# Interface replacements in a minibinder against a bacterial DUF47 family protein

The target is a bacterial DUF47 family protein.

Target sequence: MQWLRIKKWFHKGVERLRWLASLFSKRLHIELAIIKLLNNIEVVGRKRDEVVLRLGERVLQLKESPSHDVFTDQEVRTIFKEIEAVNEEIETAKSRVSELSKLED

Starting binder sequence: MNLYDRFISLLSMAMAIAKALIKAMSSPNPDPETIMADIIKLEAVQPDLEPALREYRRRKERVIGDDDDDRRRR

The two are predicted to dock like this:
Amino acid sequence: MQWLRIKKWFHKGVERLRWLASLFSKRLHIELAIIKLLNNIEVVGRKRDEVVLRLGERVLQLKESPSHDVFTDQEVRTIFKEIEAVNEEIETAKSRVSELSKLED
Amino acid sequence: MNLYDRFISLLSMAMAIAKALIKAMSSPNPDPETIMADIIKLEAVQPDLEPALREYRRRKERVIGDDDDDRRRR
Repeated sequence: MQWLRIKKWFHKGVERLRWLASLFSKRLHIELAIIKLLNNIEVVGRKRDEVVLRLGERVLQLKESPSHDVFTDQEVRTIFKEIEAVNEEIETAKSRVSELSKLED
Repeated sequence: MNLYDRFISLLSMAMAIAKALIKAMSSPNPDPETIMADIIKLEAVQPDLEPALREYRRRKERVIGDDDDDRRRR
């Protein structure tokens, strides 16, 4: 009776450990690196959304001004450079995810 | 909490419980109540851990698909 209870719980313990192990590849450190990169893509993407909103707000201000040259406005030019930098960071991180995913198998 | 912090927190908890469970199962005098308690704790993490892993896989696959599309345009 006591031996049967220990054997039952031991089998269930092994099953739970196998379930946990089944959630990961052999290369857990690569999986963690990918998760960190995915988080960075999300964070930088939110930053890009904020910068694009600033662009929209600036364009609306310029539309109501006698000045009609949006693309020569210095603030608009600065915002475009910020968007370019953010997009490059996102693409670099996406490429890194793809590289690491191939190593993961 | 972001995806990385949530995943690390859940994984750390699951690993700590797994270590305790392995220790209890490897004891010269195994205690079935200790083993049962650790199994219950690990089962309690599963409902949170599985969705976090599913979201990780979804985001990874989306990013890989985006990169493959960009390569085809080059």

All structures and outcomes are computed predictions, with no laboratory measurement behind them.

## The two ends of helix 2

The first variant is Glu33Val + Met36Leu, near the start of binder helix 2, where Glu33 forms a salt bridge with target Arg5 and Met36 rests against target Trp9. Carrying these replacements, the binder is unchanged in predicted binding relative to the starting design, which remains the incumbent (the best design so far). Leu36 still meets Trp9, while Val33 has no stable partner, suggesting that the salt bridge is dispensable.

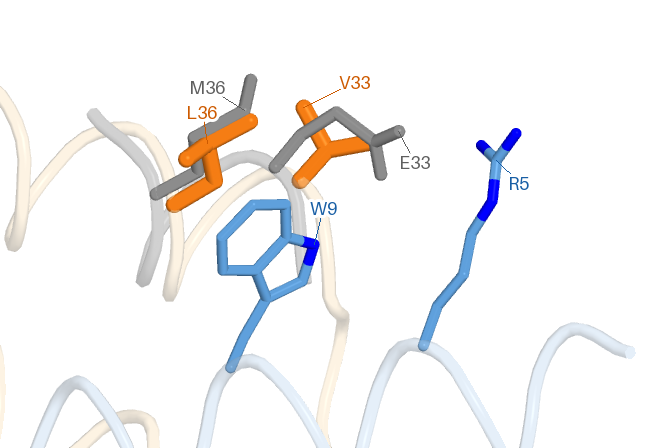
Met36Leu and Glu33Val beside target Arg5 and Trp9, with old side chains in gray, new ones in orange and target residues in blue. In every panel, a dashed line is a polar contact in that particular model; only those that persist from model to model count as bonds in the text.

Pro30Trp + Arg71Glu alters the loops flanking helix 2. Pro30 grazes target Ile6, and Arg71 lies near the similarly charged target Lys102. Predicted affinity after these replacements is reduced. The variant cannot be placed reliably on the target, so contacts offer no explanation. Exchanging a rigid proline for a bulky tryptophan could disturb its loop, but neither replacement is isolated.

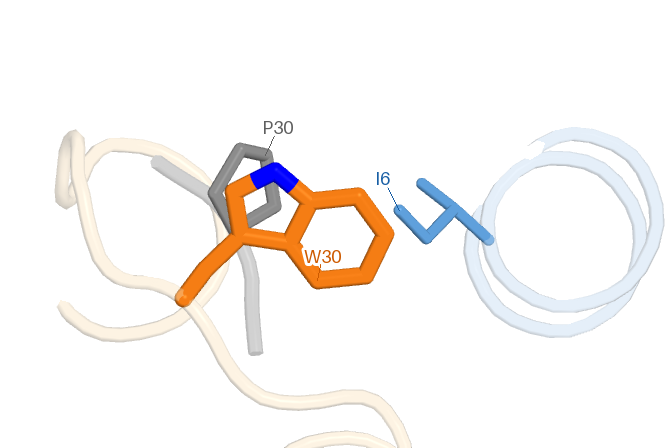
Pro30Trp near target Ile6, with the variant superimposed on the earlier design's pose.

In Met36Gln + Ile64Leu, the outgoing residues touch target Trp9 and Ser101, respectively. The pair may leave the binder about as potent at binding as the incumbent, according to the prediction. Gln36 stays against Trp9 and Leu64 shifts to target Ser98, so side chains of similar size appear adequate at both sites.

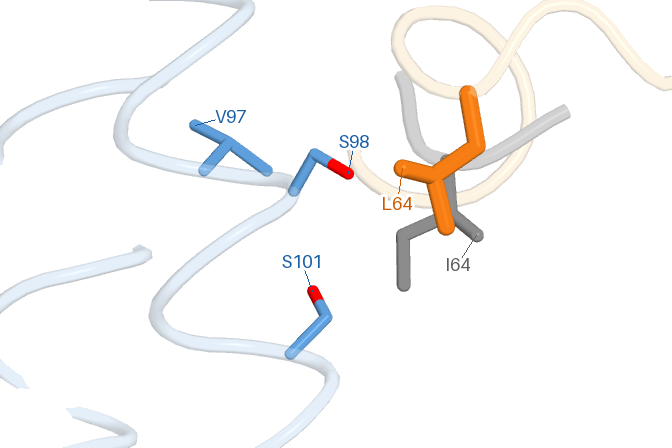
Ile64Leu with target Val97, Ser98 and Ser101.

Glu33Asp + Met36Gln revisits the binder's salt bridge to target Arg5 and its contact with target Trp9. With both replacements in place, the binder is predicted to match the incumbent. The shorter Asp33 still reaches Arg5, and Gln36 again lies against Trp9, which plausibly explains the tolerance.

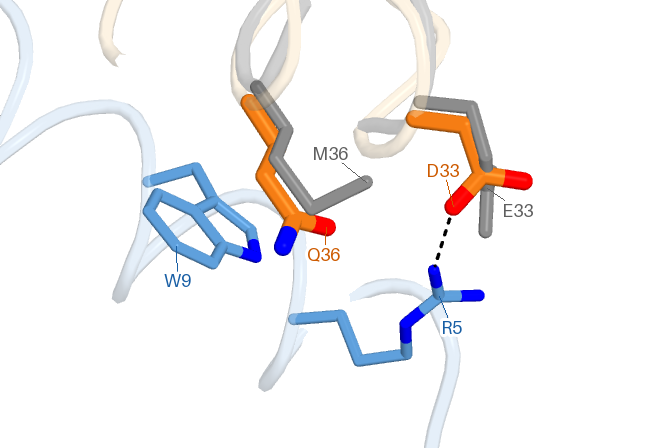
Met36Gln and Glu33Asp with target Arg5 and Trp9.

Arg59Lys + Asp66Gly changes two residues late in helix 2 that form salt bridges with target Glu42 and Lys94, respectively. If tested, this variant is expected to come out level with the incumbent. Lys59 preserves the pairing with Glu42, whereas Gly66 makes no lasting contact. The Lys94 bridge may matter little, or a new one between binder Lys60 and target Glu31 may compensate.

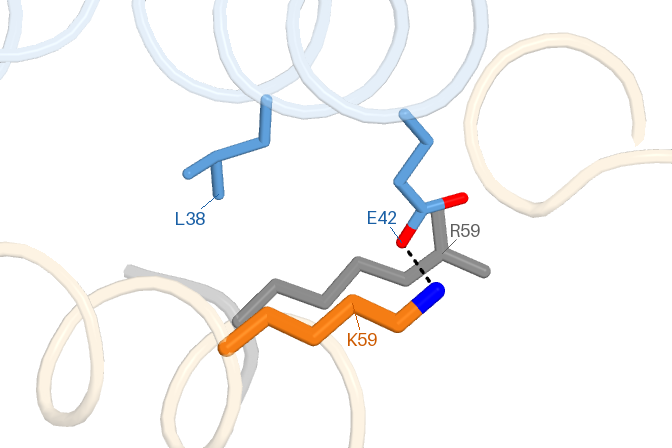
Arg59Lys with target Leu38 and Glu42.

## Helix 1 and the body of helix 2

Phe7Gln + Ile22Tyr affects both ends of helix 1. Phe7 nestles among target Phe24, Leu32 and Ile35, and Ile22 contacts target Leu17. Carrying this pair, the binder is impaired in predicted binding relative to the incumbent. No dependable bound arrangement emerges. A polar glutamine probably suits the hydrophobic cluster poorly, although the larger Tyr22 could also be responsible.

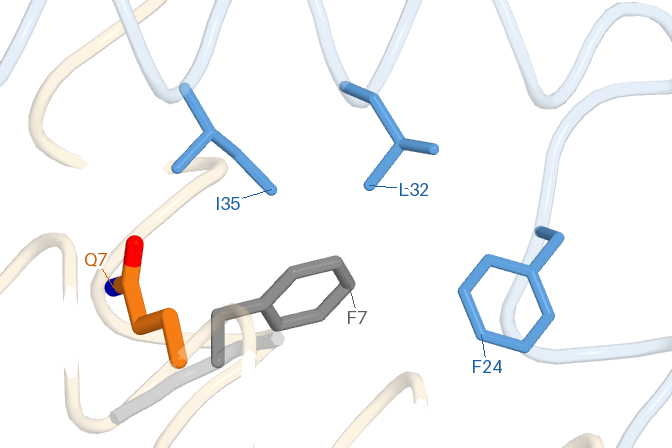
Phe7Gln with target Phe24, Leu32 and Ile35.

Asn2Val + Leu42Phe replaces an N-terminal loop residue that touches target Asn39 and a helix 2 residue lying against target Arg16 and Trp19. Computed affinity afterward is essentially unchanged. Val2 only brushes Asn39, while Phe42 keeps both partners and adds target Leu20. Binder Leu11, Ala14 and Leu49 lose hydrophobic contacts, so the ring may redistribute packing without improving it.

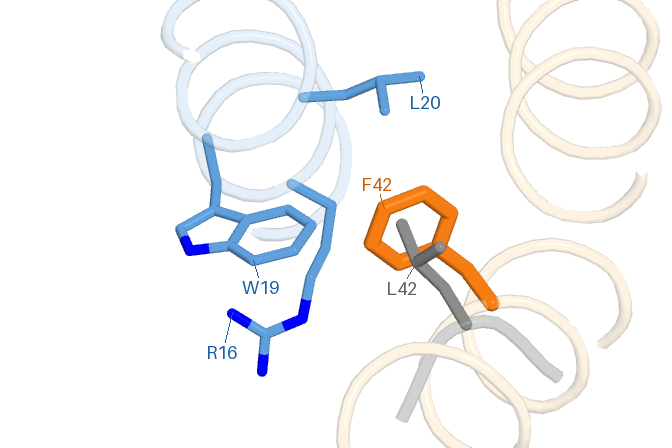
Leu42Phe with target Arg16, Trp19 and Leu20.

The next variant is Ile22Val + Glu43Met. Ile22 contacts target Leu17, and Glu43, on helix 2, pairs with target Lys12 while leaning on target Arg16. These replacements may render the binder equally potent in modelled binding, and the starting design remains the incumbent. Val22 retains Leu17 and Met43 retains Arg16, suggesting that the lost salt bridge to Lys12 is not essential.

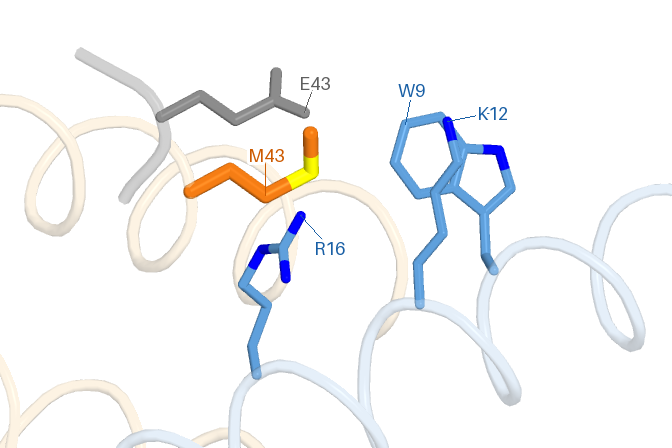
Glu43Met with target Trp9, Lys12 and Arg16.

Met36Gln + Ala52Asp combines the position facing target Trp9 with a helix 2 alanine that has no consistent target contact. With the pair in place, the binder is predicted to outperform the incumbent, and both replacements are carried forward. Gln36 remains on Trp9, and Asp52 finds no partner. On helix 1, Tyr4, Ile8 and Met15 gain contacts with target Leu38, Ile35 and Leu20, respectively, while Tyr4 leaves target Lys36. Earlier pairs containing Gln36 are neutral, which hints at an indirect effect of Asp52, but no variant tests it alone.

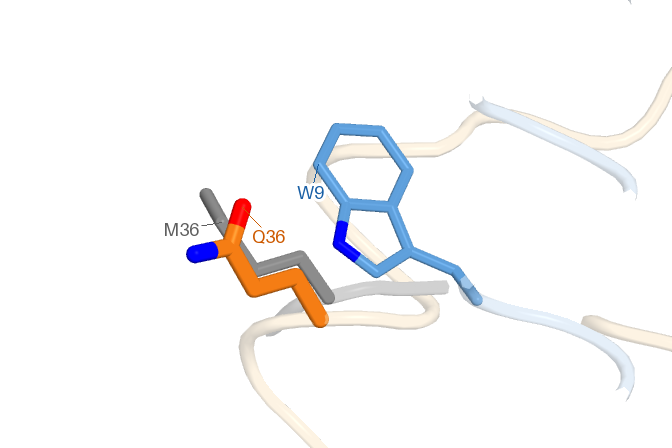
Met36Gln with target Trp9.

Ile39Asn + Arg59Gly is made on this new incumbent, in which Ile39 sits against target Trp9, Lys12 and Gly13, and Arg59 pairs with target Glu42. If tested, the variant is expected to fall behind the incumbent. Asn39 hydrogen-bonds to the backbone of Trp9 and Gly13 and still touches Trp9 and Lys12, while Gly59 merely skims target Leu38. The new hydrogen bonds apparently fail to repay the loss of a hydrophobic side chain, a salt bridge, or both. Glycine may also loosen the helix.

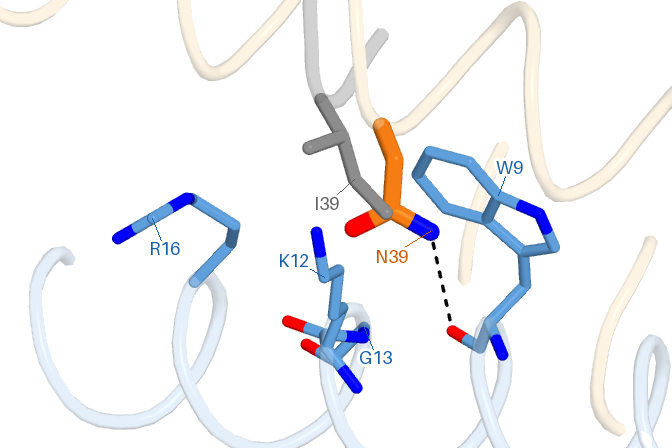
Ile39Asn with target Trp9, Lys12, Gly13 and Arg16.

## Helix 1 and the interface margins

Ile8Tyr + Asp66Ile replaces a helix 1 residue in contact with target Ile35 and the acidic partner of target Lys94. Carrying both, the binder is impaired in computed binding compared with the incumbent. Neither new side chain engages the target steadily. Because the earlier Gly66 variant tolerates losing the same bridge, lost packing at position 8 or a poor fit of isoleucine at 66 seems the likelier cause.

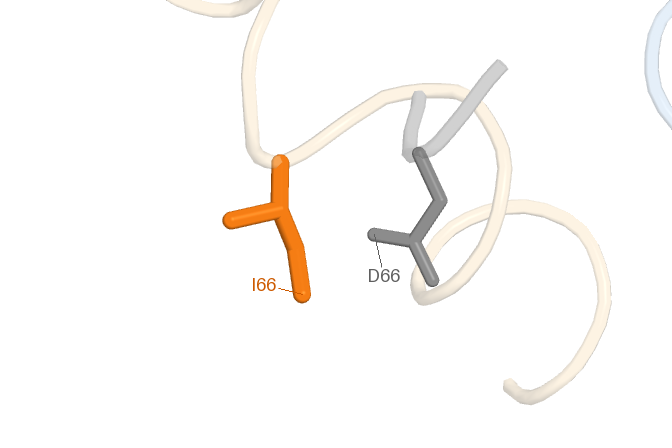
Asp66Ile, with the old binder superimposed on the new pose and no target residue near enough to draw.

In Tyr4Leu + Gln36Tyr, the outgoing Tyr4 touches target Ile35, Leu38 and Asn39, and Gln36 touches target Trp9. Predicted affinity after the exchange is about the same. Leu4 keeps Leu38 and Asn39, Tyr36 keeps Trp9, and binder Asp5 gains a hydrogen bond to Asn39. The broad ring of Trp9 seems to accept aliphatic, polar and aromatic neighbors alike.

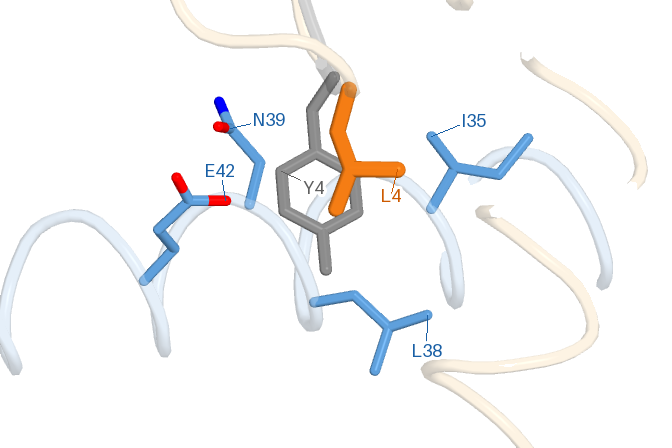
Tyr4Leu with target Ile35, Leu38, Asn39 and Glu42.

Ala18Leu + Glu50Arg involves a helix 1 alanine lightly touching target Leu17 and Leu20, and a helix 2 glutamate hydrogen-bonded to target Trp19. The prediction is that this pair may render the binder far less potent at binding than the incumbent. Its placement is too uncertain to assign contacts. Leucine may crowd a tight space, or arginine may forfeit the hydrogen bond, since it cannot accept one as glutamate does.

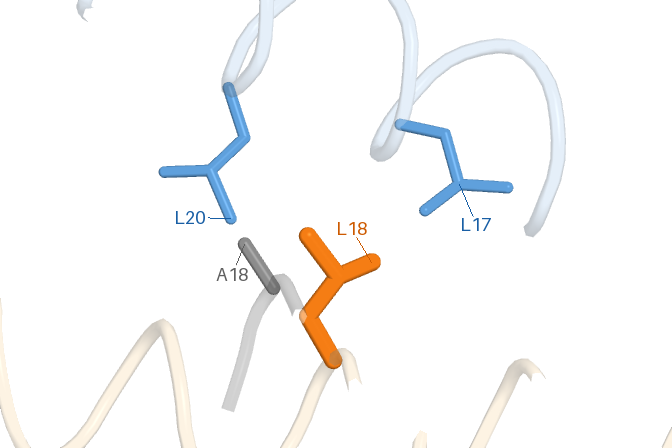
Ala18Leu with target Leu17 and Leu20.

## The C-terminal end and the helical faces

Ile40Gln + Asp70Thr changes a helix 2 residue with no persistent target contact and a tail residue close to the similarly charged target Glu91. With these in place, the binder is predicted to outperform the incumbent by a wide margin, and both are carried forward. Gln40 still has no partner, and Thr70 just grazes Glu91. Binder Leu11 and Glu50 gain contacts with target Leu32 and Leu23, respectively, although some helix 1 contacts disappear. Relief of charge repulsion and a more polar surface at position 40 are both plausible contributors, and they cannot be separated.

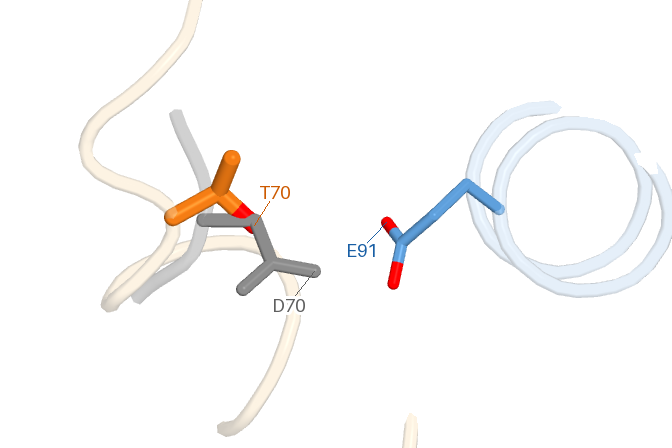
Asp70Thr with target Glu91.

Ile39Val + Ile64Leu follows. In the incumbent, Ile39 spans target Trp9, Lys12, Gly13 and Arg16, and Ile64 meets target Ser101. If tested, this variant is expected to trail the incumbent. Val39 no longer reaches Gly13 or Arg16, whereas Leu64 touches target Val97, Ser98 and Ser101. Leu64 appears in an earlier neutral variant, so the shortened side chain at 39 is the more likely cause.

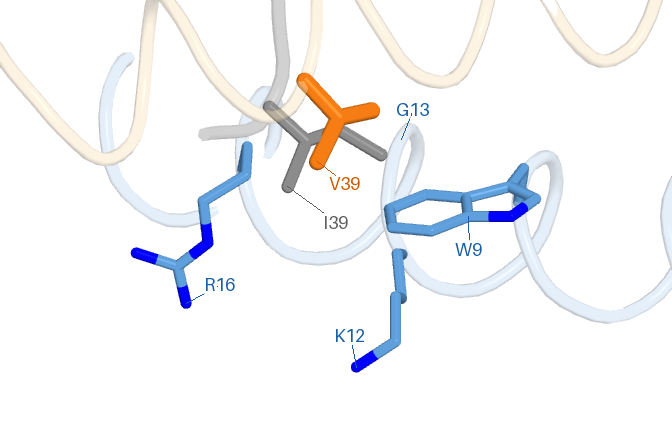
Ile39Val with target Trp9, Lys12, Gly13 and Arg16.

Met15Leu + Asp69Pro replaces a helix 1 methionine in marginal contact with target Leu20 and an aspartate at the end of helix 2 with no regular partner. Carrying them, the binder is severely impaired in predicted binding relative to the incumbent. Leu15 contacts target Leu28, Pro69 stays unengaged, and the recently gained contacts of binder Leu11 and Glu50 vanish. Proline may distort the helix end, or the branched leucine may shift helix 1.

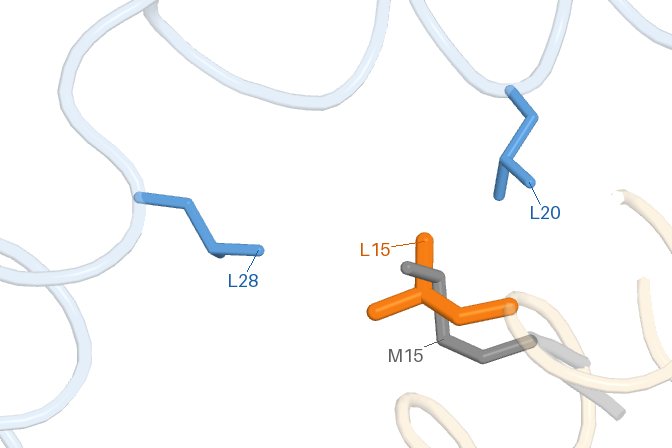
Met15Leu with target Leu20 and Leu28.

## The whole interface

The best design overall carries Met36Gln + Ile40Gln + Ala52Asp + Asp70Thr. It is predicted to bind far better than the starting design, and its interface is modelled with confidence.

Final binder sequence: MNLYDRFISLLSMAMAIAKALIKAMSSPNPDPETIQADIQKLEAVQPDLEPDLREYRRRKERVIGDDDDTRRRR

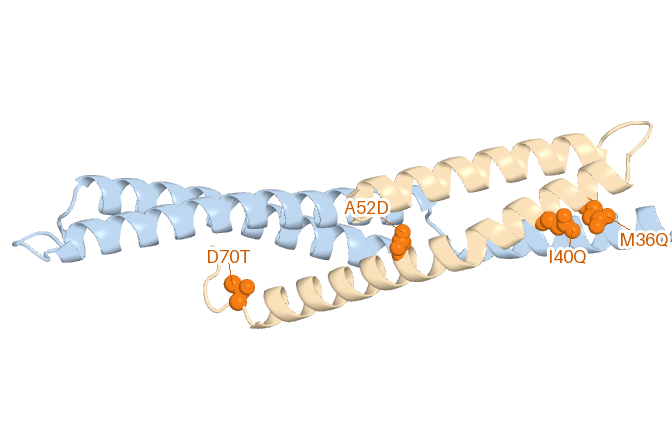
The final complex, with the target in pale blue, the binder in pale orange and side chains that differ from the start as orange spheres.

The predictions favor a largely hydrophobic face spread over two helices. On helix 1, binder Tyr4, Phe7 and Leu11 cover the target patch around Phe24, Leu32 and Ile35, while Ala14, Leu21, Ile22 and Met25 follow the target helix from Leu20 to Phe10. On helix 2, isoleucine appears best at 39 among the residues tried, reaching from target Trp9 to Arg16. Binder Leu42, Leu49, Leu53, Tyr56 and Val63 continue the packing.

Polar contacts border this face. Binder Gln46 and Glu50 hydrogen-bond to target Arg16 and Trp19, and basic residues at binder 57, 59 and 60 pair with target Glu31, Glu42 and Glu104. Binder positions 33, 36 and 43 seem permissive.

The predicted gains come with polar replacements mostly outside the packed face, including an uncharged residue near target Glu91. Because replacements come in pairs, individual cautions are inferences. With that limit, the predictions favor avoiding polar residues at binder 7 and 39, a shorter side chain at 39, added bulk at 8 and 18, leucine at 15, charge reversal at 50, glycine at 59 and proline at 69.